The target was a bacterial RsbT co-antagonist protein RsbRD N-terminal domain-containing protein, possibly a single domain of it: MELAELLHESSSQILEGAVEAMERSHLSNYELAGREQVHQRLKALLVLTTRAVKERNLGPMIAYADSIARERYAAGFDLSEVQTAFNVLEEAIWTRIVHTLPPADFGEALGLVSTVLGAGKDALARTYVTLASKARTGSLNLQSLFSGTESGL

The starting design was a 69-residue minibinder: MPPKITREELKMLASVIYSLLKFSGDEERAFRRFFSFLRFYFRNFSDDDYEFTEEEARELFNRLLALIS

The site lay on target helices, roughly from Glu91 to Arg126. The binder's first helix set Met12, Val16, Ser19 and Phe23 along the target stretch from Pro103 to Leu112. Its second helix brought Phe37, Phe40, Tyr41 and Phe45 to a largely hydrophobic patch around target Trp94 and Val98, while binder Arg33 rested on target Ser114 and binder Arg29 paired with target Asp122.

All structures and binding effects described here were computed, and none was measured. Throughout, residues numbered above 69 belong to the target, and all substitutions are in the binder.

## Design 1: S15N, V16S, F40M

With S15N and V16S in the first helix and F40M in the second, predicted affinity decreased sharply. Val16 had rested on target Leu110, and Phe40 on Glu91 and Trp94, while Ser15 was peripheral. The variant could not be placed reliably, so the loss of hydrophobic packing was only a plausible explanation.

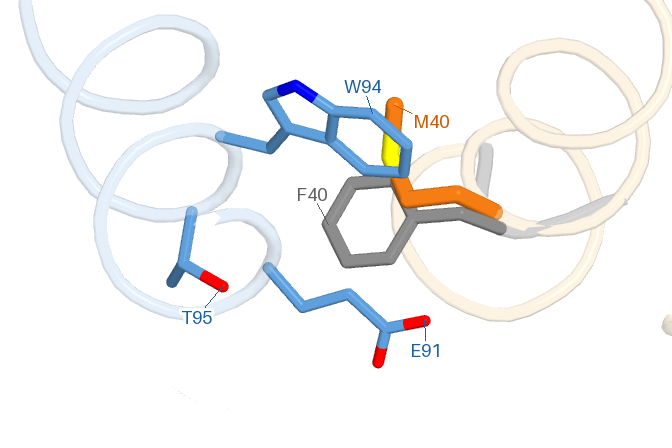
F40M, with the variant laid onto the earlier pose, shows the old side chain in gray, the new in orange and target Glu91, Trp94 and Thr95 in blue. Dashes in these pictures mark polar contacts in a single prediction; the text counts only contacts that most of the models share.

## Design 2: D49P

The loop substitution D49P was predicted to improve binding and was carried forward. Neither aspartate nor proline made lasting contact with the target, so contacts did not explain the gain. Proline restricts the backbone and may have steadied the loop.

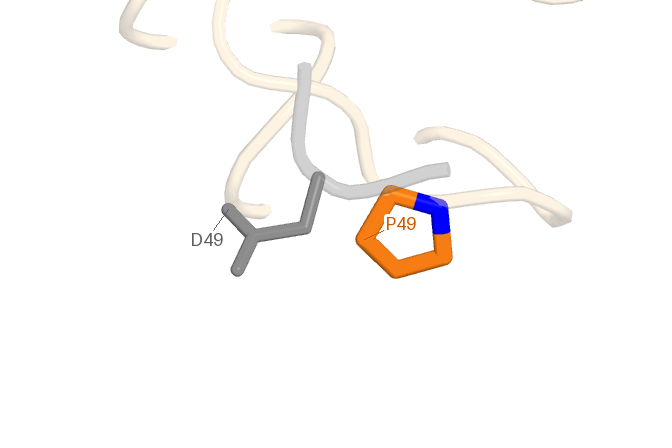
D49P is shown with no target residue near enough to draw.

## Design 3: L20M, R33K, F40H

Combining L20M, R33K and F40H sent computed binding far below the best design so far. Met20 gained packing on target Leu110 and Gly111, and His40 hydrogen-bonded to Thr95. Lys33 paired with Glu90, but lost arginine's hydrogen bond to the Ser114 backbone and sat near Lys121, where repulsion may have offset the gains.

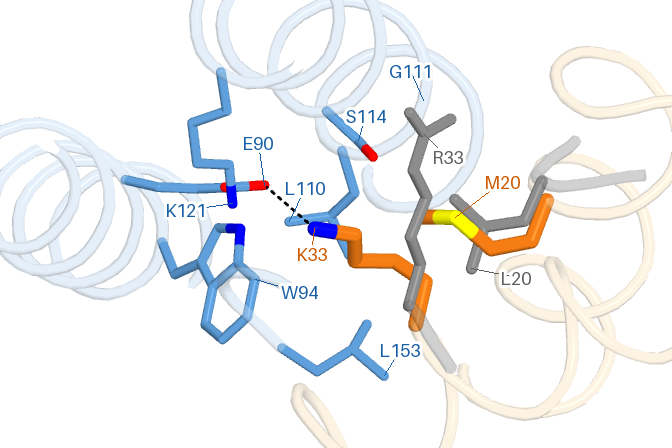
R33K and L20M appear with target Glu90, Leu110, Gly111, Ser114 and Lys121.

## Design 4: F40Y, F45N

After F40Y and F45N in the second helix, the modelled interface deteriorated greatly. Tyr40 added hydrogen bonding to target Thr95, but Asn45 only grazed Val98 and His99, which Phe45 had covered along with Thr95. A small amide was probably a poor replacement for a ring on this patch.

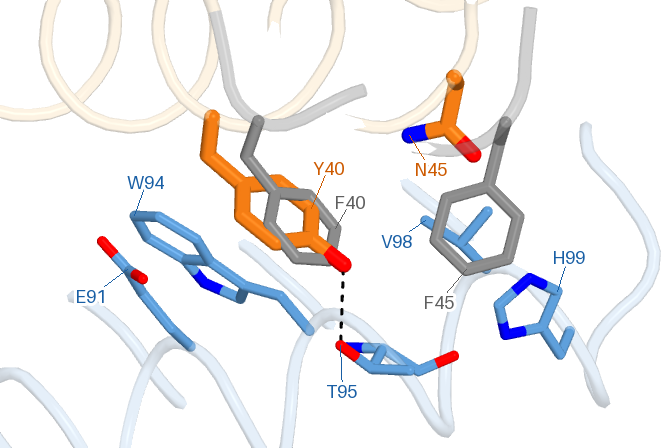
F40Y and F45N are drawn beside target Glu91, Trp94, Thr95, Val98 and His99.

## Design 5: F23N, R29K, F45W

Together, F23N, R29K and F45W were predicted to impair binding severely. Asn23 traded the ring's packing on target Glu108, Gly111 and Leu112 for a hydrogen bond to the Gly107 backbone. Lys29 lost the Asp122 salt bridge despite keeping its charge, and Trp45 held only Thr95. The binder also shifted, leaving several possible causes.

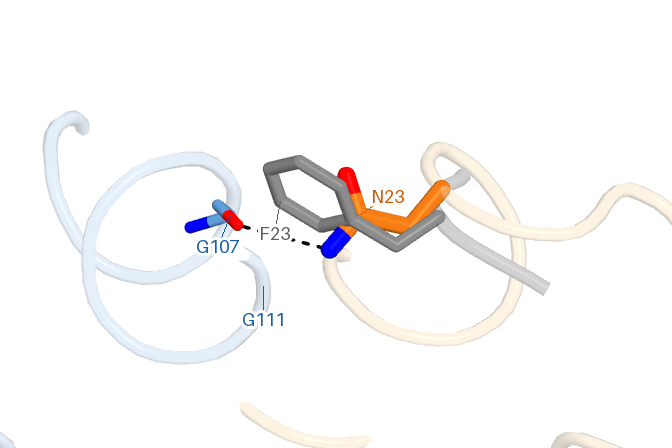
F23N is shown near target Gly107 and Gly111, with the old binder laid onto the new pose.

## Design 6: R33G

With R33G alone, computed binding went down steeply. Arg33 had lain against target Ser114 and hydrogen-bonded to its backbone. Glycine hardly reached that residue, and binder Tyr41 also lost its packing on Val98. Removing the side chain probably cost direct contact, and glycine's flexibility may have weakened the second helix.

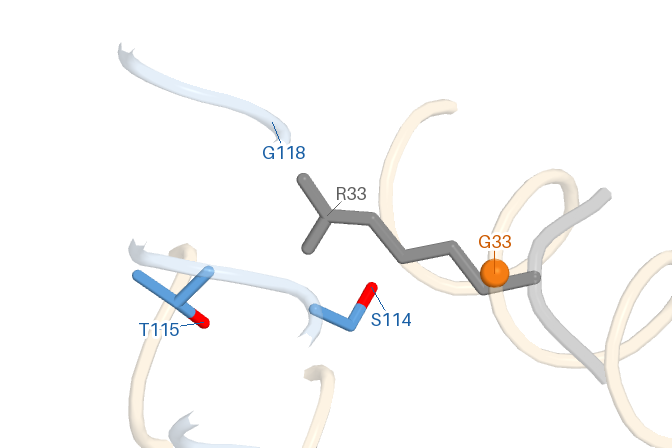
R33G appears with target Ser114, Thr115 and Gly118.

## Design 7: S15L, V16H

S15L and V16H in the first helix brought a large decrease in predicted affinity. Position 15 stayed marginal. His16 kept contact with target Leu110 and hydrogen-bonded to the Gly111 backbone, but binder Met12, Ser19 and Phe23 each lost some packing. Despite new contacts elsewhere, the bulkier polar ring may have disturbed the helix's fit.

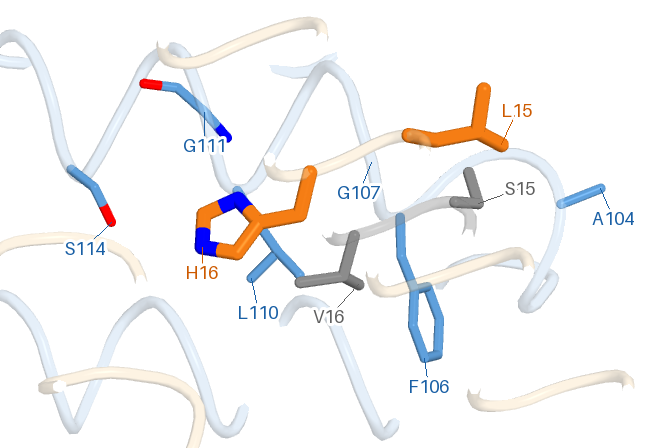
V16H and S15L are drawn with target Ala104, Gly107, Leu110 and Gly111.

## Design 8: M12K, R33N

The pair M12K and R33N made the modelled interface far worse, and no dependable binding arrangement emerged. Met12 had lain against target Pro103 and Phe106, nonpolar partners ill suited to a charge. Asparagine may also have been too short to replace Arg33 at Ser114.

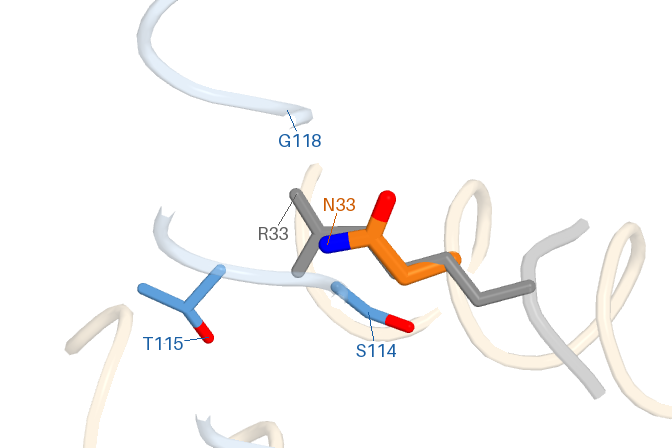
R33N is shown beside target Ser114, Thr115 and Gly118.

## Design 9: F37L, F40Y

With F37L and F40Y, computed binding went down. Leu37 retained target Trp94 and Leu110 but lost Val98, while Tyr40 exchanged packing on Thr95 for a hydrogen bond. The binder moved, rearranging contacts along its first helix, so the cost may have extended beyond the substituted positions.

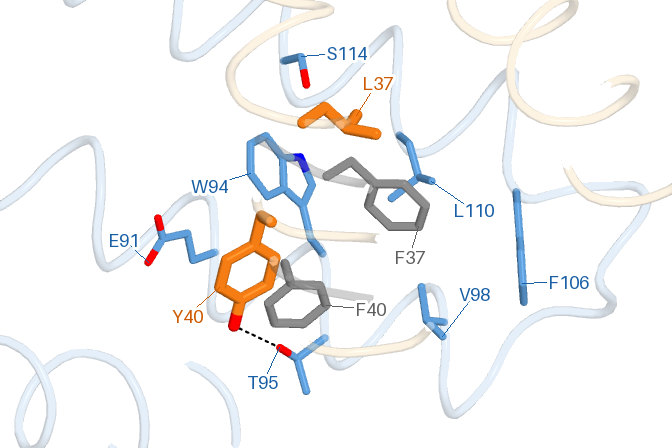
F40Y and F37L appear with target Glu91, Trp94, Thr95, Val98 and Leu110.

## Design 10: S15K, F23L, F40R

Introducing S15K, F23L and F40R greatly decreased predicted affinity. The binder's placement was too uncertain to assign new contacts. Each helix had lost an aromatic ring that lay against the target, and the added positive charges apparently did not compensate, even with target Glu91 near position 40.

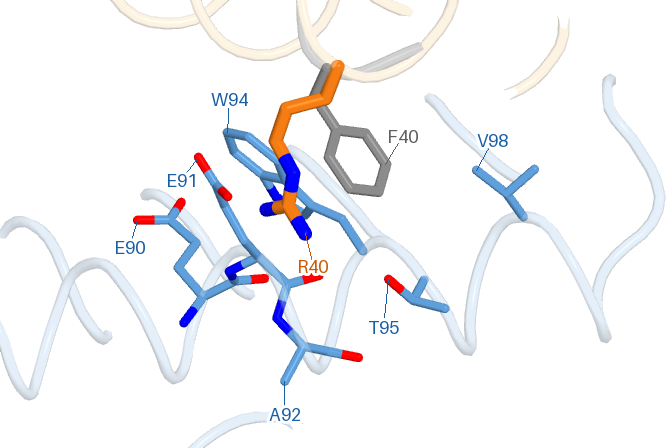
F40R is shown near target Glu91, Trp94 and Thr95, with the variant laid onto the earlier pose.

## Design 11: S15R, S19N, F23E

Under S15R, S19N and F23E, the modelled interface deteriorated markedly. Arg15 remained peripheral and Asn19 extended its packing from target Gly107 to Glu108, but Glu23 kept only Gly111 as the binder shifted. A carboxylate was probably unwelcome where phenylalanine had met acidic Glu108 and nonpolar Leu112.

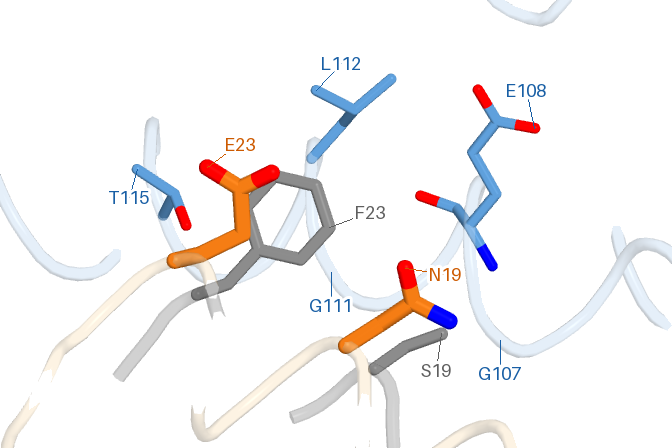
F23E and S19N are drawn with target Gly107, Glu108, Gly111 and Leu112.

## Design 12: R29Y

R29Y left computed binding about the same and was not kept. The salt bridge to target Asp122 gave way to hydrogen bonds between Tyr29 and Ser114, while binder Arg33 gave up packing on Ser114 and paired with Glu90. These exchanges may have balanced out.

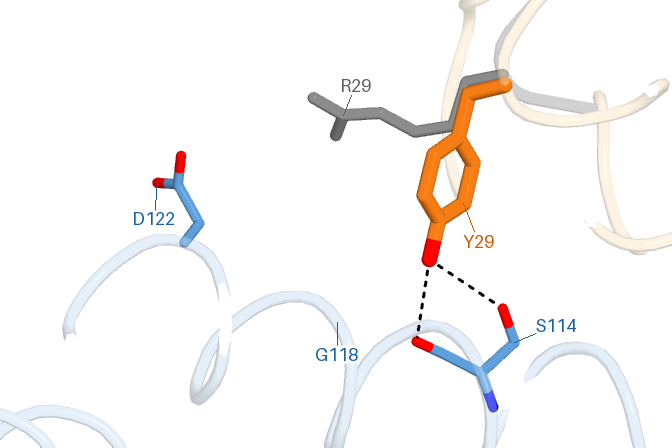
R29Y appears with target Ser114, Gly118 and Asp122.

## Design 13: F23H, F40W

With F23H and F40W, predicted affinity increased, and both joined D49P in the best design so far. His23 kept a ring against target Glu108 and Leu112, traded Gly111 for Thr115 and hydrogen-bonded to Glu108, as binder Ser19 now did too. The larger Trp40 covered Val98 as well as Glu91, Trp94 and Thr95. Either substitution, or both, could have supplied the gain.

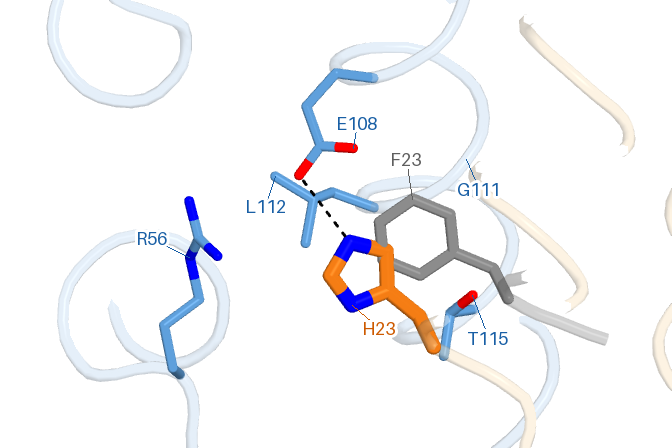
F23H is drawn with target Arg56, Glu108, Gly111, Leu112 and Thr115.

## Design 14: H23L, R33L, S36Y

H23L, R33L and S36Y were predicted to impair binding. Tyr36 engaged target Glu91 and Trp94 where serine had done little. However, Leu23 could not hydrogen-bond to Glu108, and Leu33 lost the Asp122 salt bridge that Arg33 made in the best design so far. The binder shifted, and these polar losses probably outweighed the new contacts.

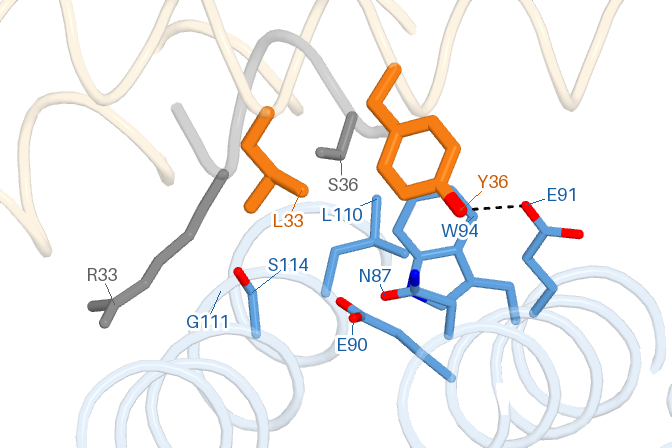
R33L and S36Y appear with target Glu91, Trp94 and Ser114.

## Design 15: R29Q, F37Y, W40A

After R29Q, F37Y and W40A in the second helix, computed binding fell sharply, with no trustworthy placement of the binder. Alanine removed the broad ring spanning target Glu91 to Val98, glutamine removed a charge facing Asp122, and tyrosine added a hydroxyl where Phe37 had met Trp94 and Leu110. Any of these could have contributed.

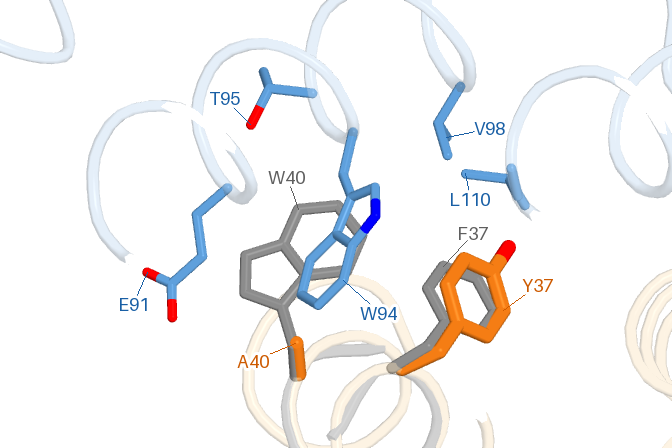
W40A and F37Y are shown near target Trp94, Val98 and Leu110, with the variant laid onto the earlier pose.

## Design 16: K22R, D26S

K22R in the first helix and D26S in the following loop decreased predicted affinity greatly. Arg22 preserved lysine's salt bridge to target Glu108, and position 26 had no persistent contact before or after. Binder His23 lost packing on Glu108 and Arg33 on Thr115, modest changes that hardly explained so large a drop.

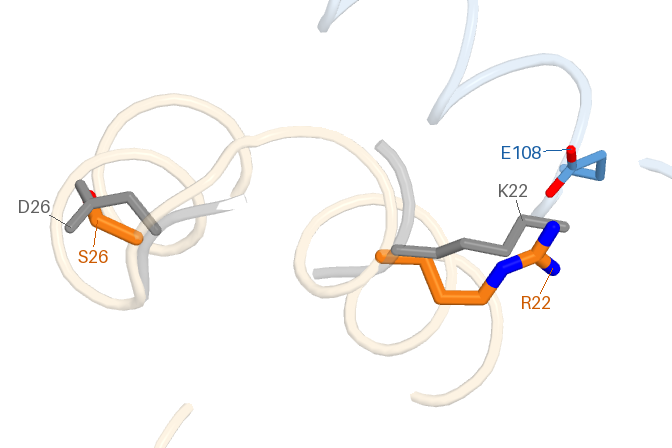
K22R and D26S are drawn with target Glu108.

## Design 17: K22R

On its own, K22R left predicted affinity essentially unchanged and was not retained. Either basic side chain paired with target Glu108. This implicated D26S, alone or in combination, in the previous result, perhaps because Asp26 supported the loop between the helices.

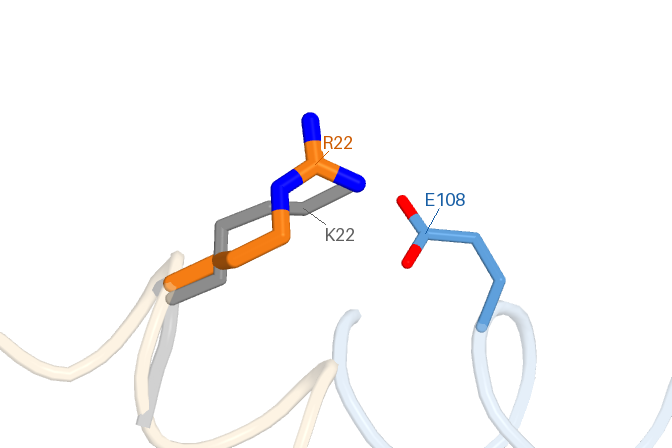
K22R appears beside target Glu108.

## Design 18: S24T, R32A, F37I

With S24T, R32A and F37I, the modelled interface improved, and all three were kept. Ile37 retained phenylalanine's contacts with target Trp94 and Leu110. Position 24 still only brushed Thr115, and position 32 stayed out of steady contact. Elsewhere, binder Val16 gained packing on Gly107, while Ser19 and Arg33 lost some contact. The contacts offered no clear explanation.

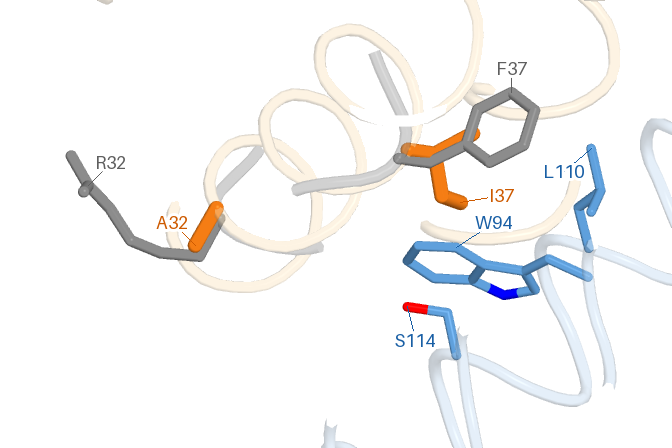
F37I and R32A are drawn with target Trp94, Leu110 and Ser114.

## What the target wants from a binder

Design 18 was the best overall, carrying F23H, S24T, R32A, F37I, F40W and D49P, with predicted binding far above the start: MPPKITREELKMLASVIYSLLKHTGDEERAFARFFSILRWYFRNFSDDPYEFTEEEARELFNRLLALIS

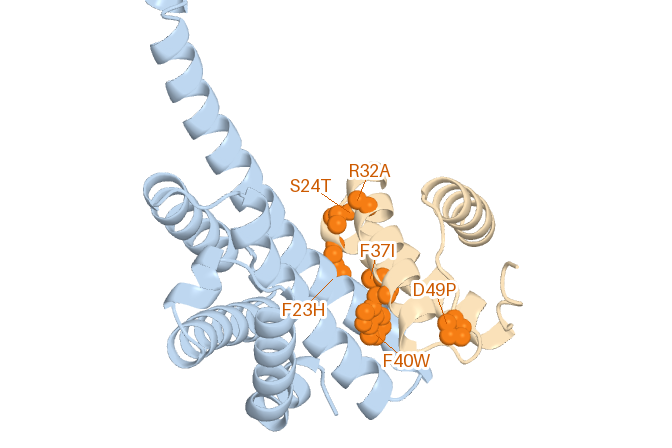
The whole final complex shows the target in pale blue, the binder in pale orange and the side chains that differ from the start as orange spheres.

On the binder's second helix, the predictions favored hydrophobic cover for the target patch around Trp94 and Val98, supplied by Ile37, the broad ring of Trp40, and Phe45. They also favored arginine at 33, which finally reached target Ser114, Gly118 and Asp122. Every design that replaced it fared worse, including R33G alone. The Arg29 salt bridge seemed more negotiable, since tyrosine did about as well.

On the first helix, the predictions favored nonpolar Met12 and Val16 against target Phe106 and Leu110. Target Glu108 was best met by a hydroxyl at binder position 19, a basic side chain at 22 and a hydrogen-bonding ring at 23. In the loops, proline was preferred at 49, and Asp26 appeared worth keeping.

The predictions argued against designs with polar residues at 12, 16 or 45, an acid at 23, or no ring at 23 or 40. Those substitutions came in combinations, so their individual costs remained inferences. Extra hydrogen bonds repeatedly failed to rescue designs that gave up established packing.